# Antibody variants against the RNA-binding protein KhpA

A proline in a short helical turn marks the centre of this site on KhpA, a bacterial RNA-binding protein. On one side of it lies the face of a longer helix, and on the other a strand with exposed backbone and acidic side chains. An antibody Fv was varied against this surface, with each mutant made from the running best and ranked against it. All structures and changes in binding described here are a computational model's predictions, and none was observed in an experiment.

Target sequence: MKDTLLYILTHIVDHPEAIEIVEQTDNERIIYLLTVAQEDMGKVIGKQGRIIRALRDLVKLMAAKEHTYVDIVLKEDEPIAQPTS

Starting design: VH: QVQLVQSGAEVKKPGASVKVSCKAFGYTFTDSLMHWVRQAPGQGLEWVGWINLIIGRTRYAQKFQGRVTMTRDTSISTAYMELSRLRSDDTAVYYCARREFLYTGPLTIYWGQGTMVTVSS VL: DIQMTQSPSSVSASVGDRVTIACQASQSISSYLNWYQQRPGKAPQLLIYKASNLGSGVPSRFSGSGSGTDFTLTINSLQPEDFATYYCQQYYSGDITFGGGTKLEIK

Here is the predicted structure of the unmutated complex.
Amino acid sequence: MKDTLLYILTHIVDHPEAIEIVEQTDNERIIYLLTVAQEDMGKVIGKQGRIIRALRDLVKLMAAKEHTYVDIVLKEDEPIAQPTS
Amino acid sequence: QVQLVQSGAEVKKPGASVKVSCKAFGYTFTDSLMHWVRQAPGQGLEWVGWINLIIGRTRYAQKFQGRVTMTRDTSISTAYMELSRLRSDDTAVYYCARREFLYTGPLTIYWGQGTMVTVSS
Amino acid sequence: DIQMTQSPSSVSASVGDRVTIACQASQSISSYLNWYQQRPGKAPQLLIYKASNLGSGVPSRFSGSGSGTDFTLTINSLQPEDFATYYCQQYYSGDITFGGGTKLEIK
């Protein structure tokens, strides 16, 4: 499931140099702490959260087959005053 | 232990091409971004570009567009940088540097030992 | 392109000293900044990533701070092995760029 998440991210972002996935465990739950370039934030979130929600659903489905709970947390830096398109 | 081993030093004439290799040992090759960085004698670091080892996509510094090609051969865990139409100001040590996308502890970046490319008439 | 300006270009210090090196970006780069150490004749090594995180195996006497345009690398209680050149590097936008370097010399 982490390999699938990485594969998708590297295809949709323009700045893979800023991709970071930190795996953490919290009470038998796996947490993927995801960082992307500020310019790629909109691509990863998608319109009305559509893309990030789809990624979460896919990874949760894969985790359910292995009897594990998983979350994806998109880490946001403080917004800079530039528009996200 | 991850180790990056680069090809040996090269002496080239202006107008020629050079292809530097960077072979990875002791780790998964295709979970990383491979950067190429150069350093002219007595100078600072200059980014040449990267290749996404997972999907083969590349991005080159604007200065090198049209003269550099980065490739990989996943079957032998090796990345390549080819620089064409060499000129004397391309004389530098060329490094490969591997950055993990996913990690559980502090980030590690692995560097090759460097390849000296000398361009002289 | 984002220009990275390091200051000072060189500094002389003694073992045990505290040294501060500055890096300034020509526009905001949020926290998308790394610091590298390069000893003479060696490849660079990651020191600090994402402005303030220690790289693997990096001693705690090193620290990074800053966000936006102004960044600082601090070395507490200098050791003999710390005499090297230090580079900042941004990966926020455009071509990846390095600062010009700061050479740290023994006094």

The prefixes H: and L: mark the antibody's heavy and light chains, and residues without a prefix belong to the target. Numbering runs sequentially along each chain and follows no antibody scheme.

## The heavy chain at Pro16 and the first helix

H:Trp50Val replaced a CDR-H2 tryptophan that lay against Pro16 and donated a hydrogen bond to Glu17. The mutant was predicted to bind much more weakly, and the starting design stayed in place. No reliable bound structure emerged, so the valine's contacts were unknown. A side chain this short probably could not cover the surface that the broad indole ring had covered.

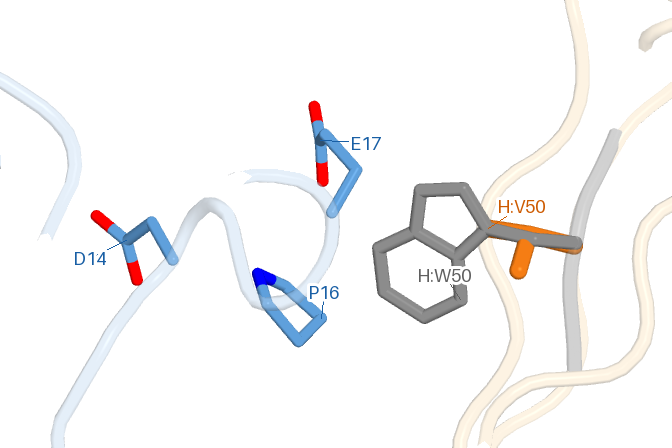
H:Trp50Val laid onto the earlier design's pose, with the old side chain gray, the new one orange and target residues Asp14, Pro16 and Glu17 blue. Each close-up shows one of several predicted models, with close polar atoms joined by dashes; the text counts only contacts that most of the models share.

In CDR-H3, H:Leu102Ile changed a leucine that rested on Lys2 of the first helix and Ile21 of the strand. The swap was predicted to be beneficial, and this mutant became the running best. Isoleucine kept those contacts and also reached Leu6, while H:Arg99 gained hydrogen bonds to the backbone of Pro16 and Glu17. Leucine and isoleucine are isomers, so the likely advantage was shape, with the branch nearer the backbone fitting better between helix and strand.

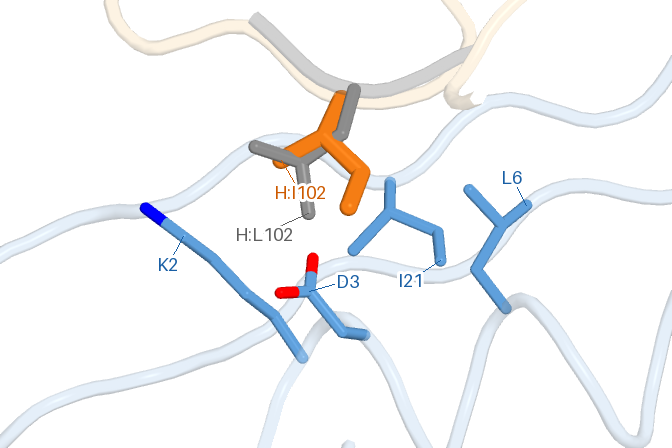
H:Leu102Ile with target residues Lys2, Asp3, Leu6 and Ile21.

## CDR-L1 by the target's tail, and the heavy loops by Leu6

L:Ser30Ala removed the hydroxyl from a CDR-L1 serine that only grazed Asp77, in the target's C-terminal tail. It was predicted to be neutral and was not carried forward. Alanine brushed Asp77 just as lightly, which suggested that the hydroxyl had contributed little.

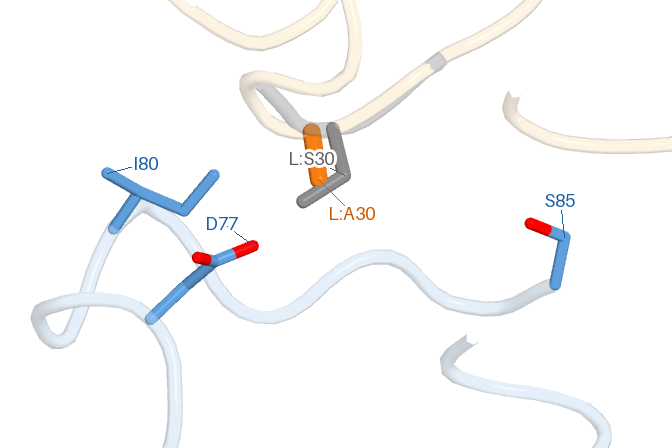
L:Ser30Ala with target residues Asp77, Ile80 and Ser85.

At the neighbouring position, L:Ser31Asn put an amide in place of a serine that had no consistent contact with the target. Predicted binding stayed about the same, and the serine was retained. The longer asparagine just reached Asp77, apparently too faintly to matter.

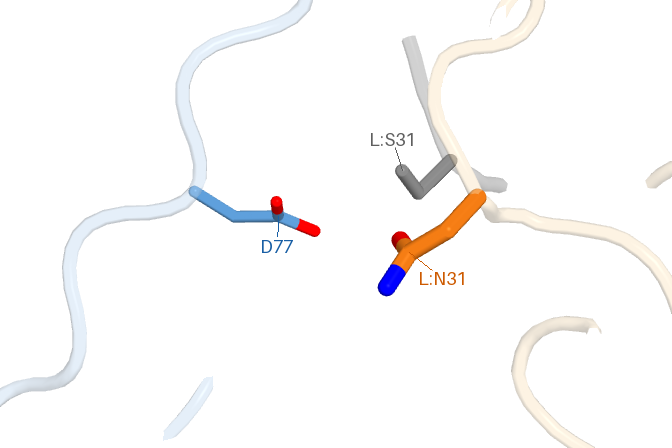
L:Ser31Asn with target residue Asp77.

H:Asp31Ser took a negative charge out of CDR-H1, where the aspartate made glancing contact with Leu6. The mutant was expected to be neither a stronger nor a weaker binder, leaving the running best unchanged. Serine touched Leu6 in the same marginal way, and the charge seemed unimportant at this edge of the site.

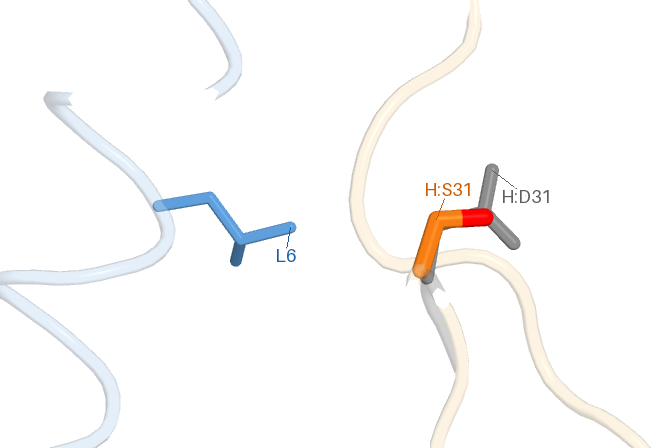
H:Asp31Ser with target residue Leu6.

L:Ser31Thr added a methyl group to the light-chain serine that sat clear of the target. This swap was predicted to be neutral and was set aside. Threonine skimmed Asp77 much as asparagine had, so small polar residues appeared interchangeable here.

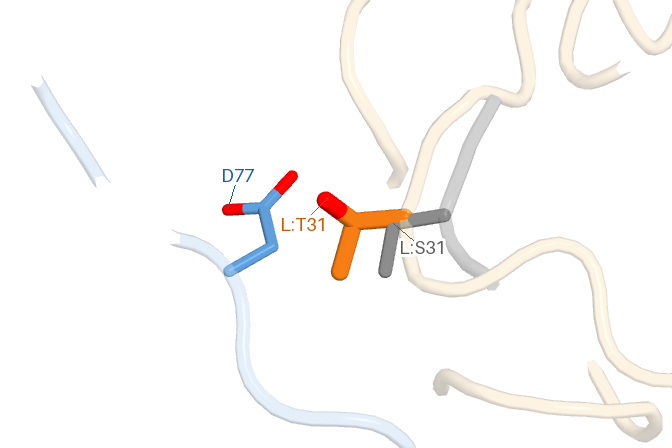
L:Ser31Thr with target residue Asp77.

L:Ile29Val shortened a CDR-L1 isoleucine with no regular partner on the target. The computed binding was essentially unchanged, and isoleucine stayed. Valine found no partner either. This position usually supports the loop from within, a job that either branched side chain could plausibly do.

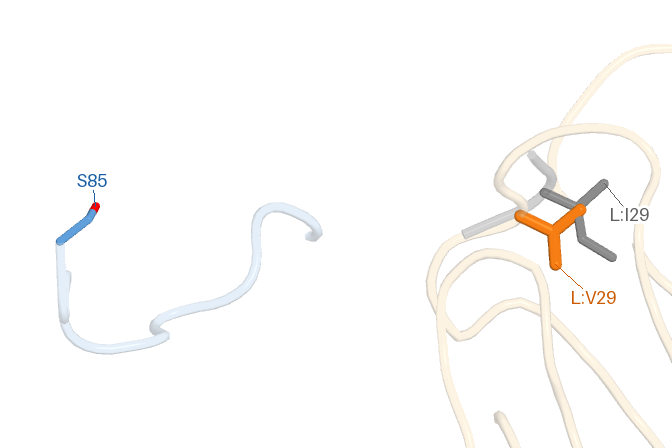
L:Ile29Val with target residue Ser85.

In CDR-H2, H:Ile54Leu moved the branch point of a side chain that sat against Leu6 and Tyr7. The mutant was predicted to bind about as tightly as the running best and did not replace it. Leucine held the same partners, while H:Ile55 picked up Thr10 and L:Tyr32 picked up Asp77. The helix face seemed to accept either hydrophobic shape at this spot, and the added contacts brought no evident benefit.

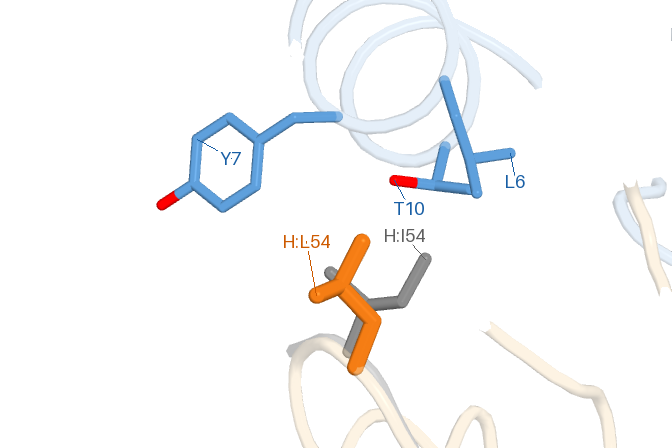
H:Ile54Leu with target residues Leu6, Tyr7 and Thr10.

L:Ser30His placed an imidazole ring where serine had been in slight contact with Asp77. The predicted effect was neutral, so the swap was not kept. Histidine did form a hydrogen bond to Asp77. At an exposed rim such a bond largely replaces bonds to water, which may explain why serine, alanine and histidine all fared alike.

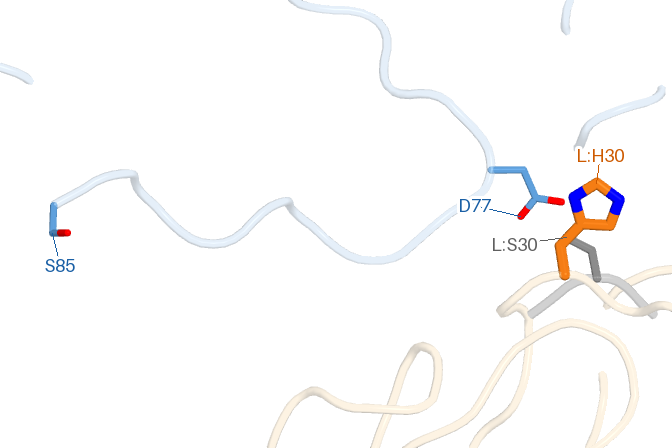
L:Ser30His with target residues Asp77 and Ser85.

L:Ser28Phe introduced a large aromatic group at a serine that had not engaged the target. This mutant was expected to be a comparable binder, and the running best stood. The ring settled on Pro83, and L:Tyr32 both leaned on Asp77 and hydrogen-bonded to it, but H:Arg99 lost its bond to the Pro16 backbone. The gains and the loss may have cancelled, or contacts with a probably flexible tail may have been worth little.

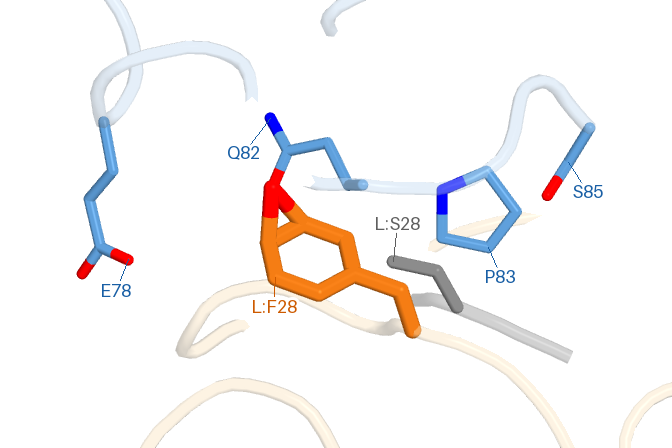
L:Ser28Phe with target residues Glu78, Gln82, Pro83 and Ser85.

## CDR-H2 between Thr10 and Pro16

H:Asn52Val exchanged a polar amide, in only loose contact with Thr10 and Pro16, for a nonpolar side chain of similar size. The mutant was predicted to bind far more tightly and became the running best, now carrying H:Leu102Ile + H:Asn52Val.

Valine fitted closely against Thr10 and Pro16. Around it, H:Ile55 gained contact with Tyr7 and Thr10, and H:Arg57 formed a hydrogen bond to the Thr10 backbone. In exchange, H:Leu33 left Pro16, H:Ile54 left Leu6, and H:Trp50 gave up its hydrogen bond to Glu17. The threonine methyl and the proline ring offer a nonpolar patch, which probably suited valine better than an amide that is costly to strip of water. The result also suggested that H:Trp50 mattered more for its ring than for its hydrogen bond.

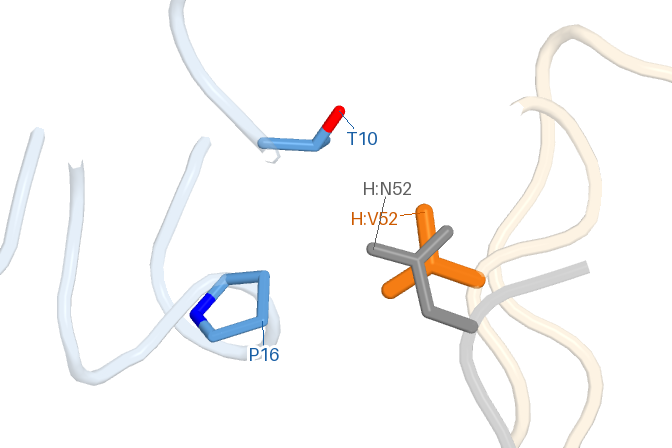
H:Asn52Val with target residues Thr10 and Pro16.

## The flanks of CDR-H3

H:Thr108Ser trimmed a methyl group from a threonine late in CDR-H3 that made no lasting target contact. The swap was predicted to be neutral and was left out. Serine also stayed away from the target, and the loop presumably did not need the methyl to hold its shape.

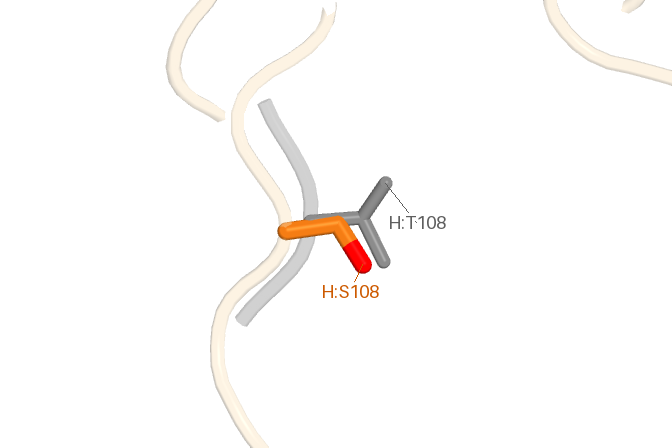
H:Thr108Ser, with no target residue near enough to be drawn.

H:Glu100Pro changed a glutamate that had no stable target contact of its own, although its neighbours H:Arg99 and H:Phe101 both bonded to the target's backbone. The mutant was expected to be a stronger binder, and the proline joined the earlier swaps in the running best. Proline made no stable contact either, so contacts did not explain the gain. It may have stiffened the loop in its bound shape, or removing a negative charge may have eased the approach to a surface bearing Glu17, Glu20 and Glu23. This mutant could not separate those possibilities.

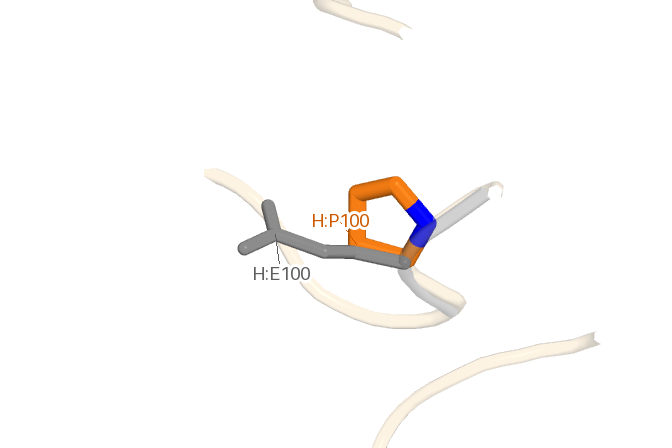
H:Glu100Pro, with no target residue close enough to appear.

## The CDR1 loops at Ala37 and Glu17

L:Tyr32Leu replaced a tyrosine that, in the running best, only skirted Val36, Ala37 and Gln38, though it had been more closely engaged in the starting design. Binding was predicted to be much the same, and the tyrosine remained. Leucine had no persistent contact with the target, which implied that the ring had been adding little by this stage.

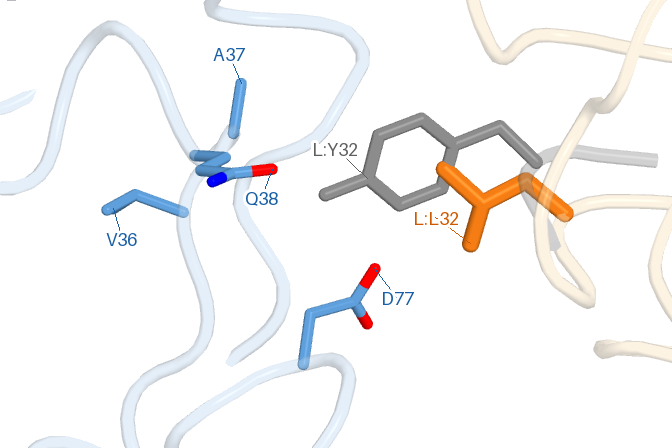
L:Tyr32Leu with target residues Val36, Ala37, Gln38 and Asp77.

H:Leu33Val shortened a CDR-H1 leucine that lay against Glu17. The swap was predicted to be deleterious and was not adopted. Valine still met Glu17, but the antibody shifted on the target. H:Val52 lost Thr10, H:Ile55 lost Tyr7, and H:Ile54 traded a contact with Asp3 for one with Thr10. Leucine's length may have set the spacing that let CDR-H2 sit well on the helix.

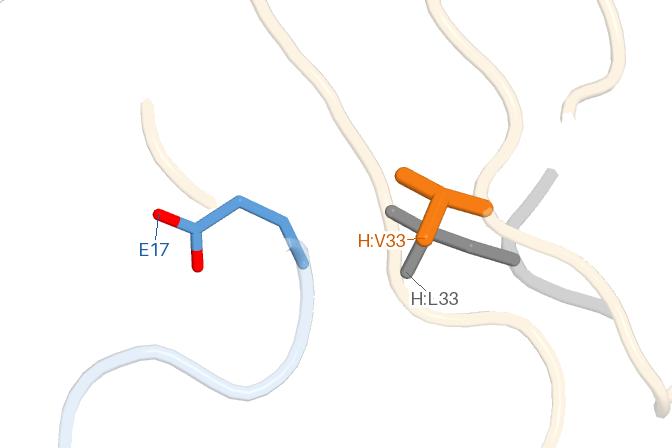
H:Leu33Val with target residue Glu17.

## CDR-H3 along the target strand

H:Tyr103Pro replaced a tyrosine that covered Glu20 and Val22, hydrogen-bonded to Glu20, and paired its backbone with that of Ile21 and Glu23. This mutant was expected to be a far weaker binder, and the running best was kept. Proline still rested on Glu20, but the Val22 contact and all of the tyrosine's hydrogen bonds were gone. H:Ile54 also lost Asp3 and H:Arg57 lost its bond to the Asp14 backbone, and new bonds from L:Tyr32 to the backbone of Val36 and Gln38 did not compensate. Proline has no amide hydrogen and fits poorly in a paired strand, which was a likely cause, though loss of the aromatic ring could also have contributed.

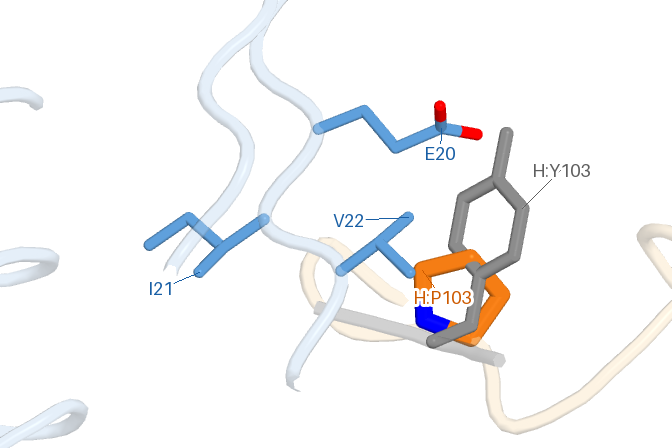
H:Tyr103Pro with target residues Glu20, Ile21 and Val22.

## The interface as a whole

The best design overall carried H:Asn52Val + H:Glu100Pro + H:Leu102Ile. It was predicted to bind far more tightly than the start, and its interface was modelled with confidence.

Final design: VH: QVQLVQSGAEVKKPGASVKVSCKAFGYTFTDSLMHWVRQAPGQGLEWVGWIVLIIGRTRYAQKFQGRVTMTRDTSISTAYMELSRLRSDDTAVYYCARRPFIYTGPLTIYWGQGTMVTVSS VL: DIQMTQSPSSVSASVGDRVTIACQASQSISSYLNWYQQRPGKAPQLLIYKASNLGSGVPSRFSGSGSGTDFTLTINSLQPEDFATYYCQQYYSGDITFGGGTKLEIK

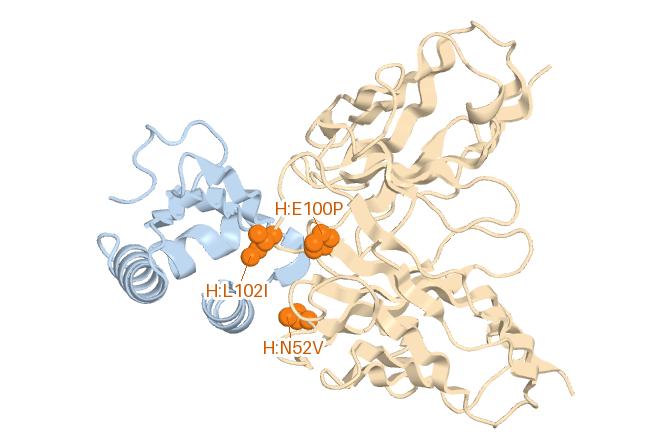
The whole final complex, with the target pale blue, the binder pale orange and the side chains that differ from the start as orange spheres.

The predictions favored an interface carried by the heavy chain. Around Thr10, Pro16 and Glu17, they preferred a large aromatic at H:Trp50, a compact nonpolar residue at H:Val52 and the full length of H:Leu33. Along the strand, they favored backbone pairing through H:Phe101 and H:Tyr103, with the branched hydrophobic H:Ile102 between them and H:Pro100 just before. H:Arg57 and H:Arg99 bonded to the target's backbone and L:Lys50 formed a salt bridge with Glu20, although these residues, like H:Phe101, were never varied.

The predictions argued against shrinking H:Trp50 or H:Leu33 to valine and against proline in place of H:Tyr103. CDR-L1 tolerated every swap tried, but extra contacts with the target's tail brought no predicted gain. What the target favored in these models was close nonpolar packing around Pro16 and the first helix, together with a CDR-H3 backbone able to pair with its strand.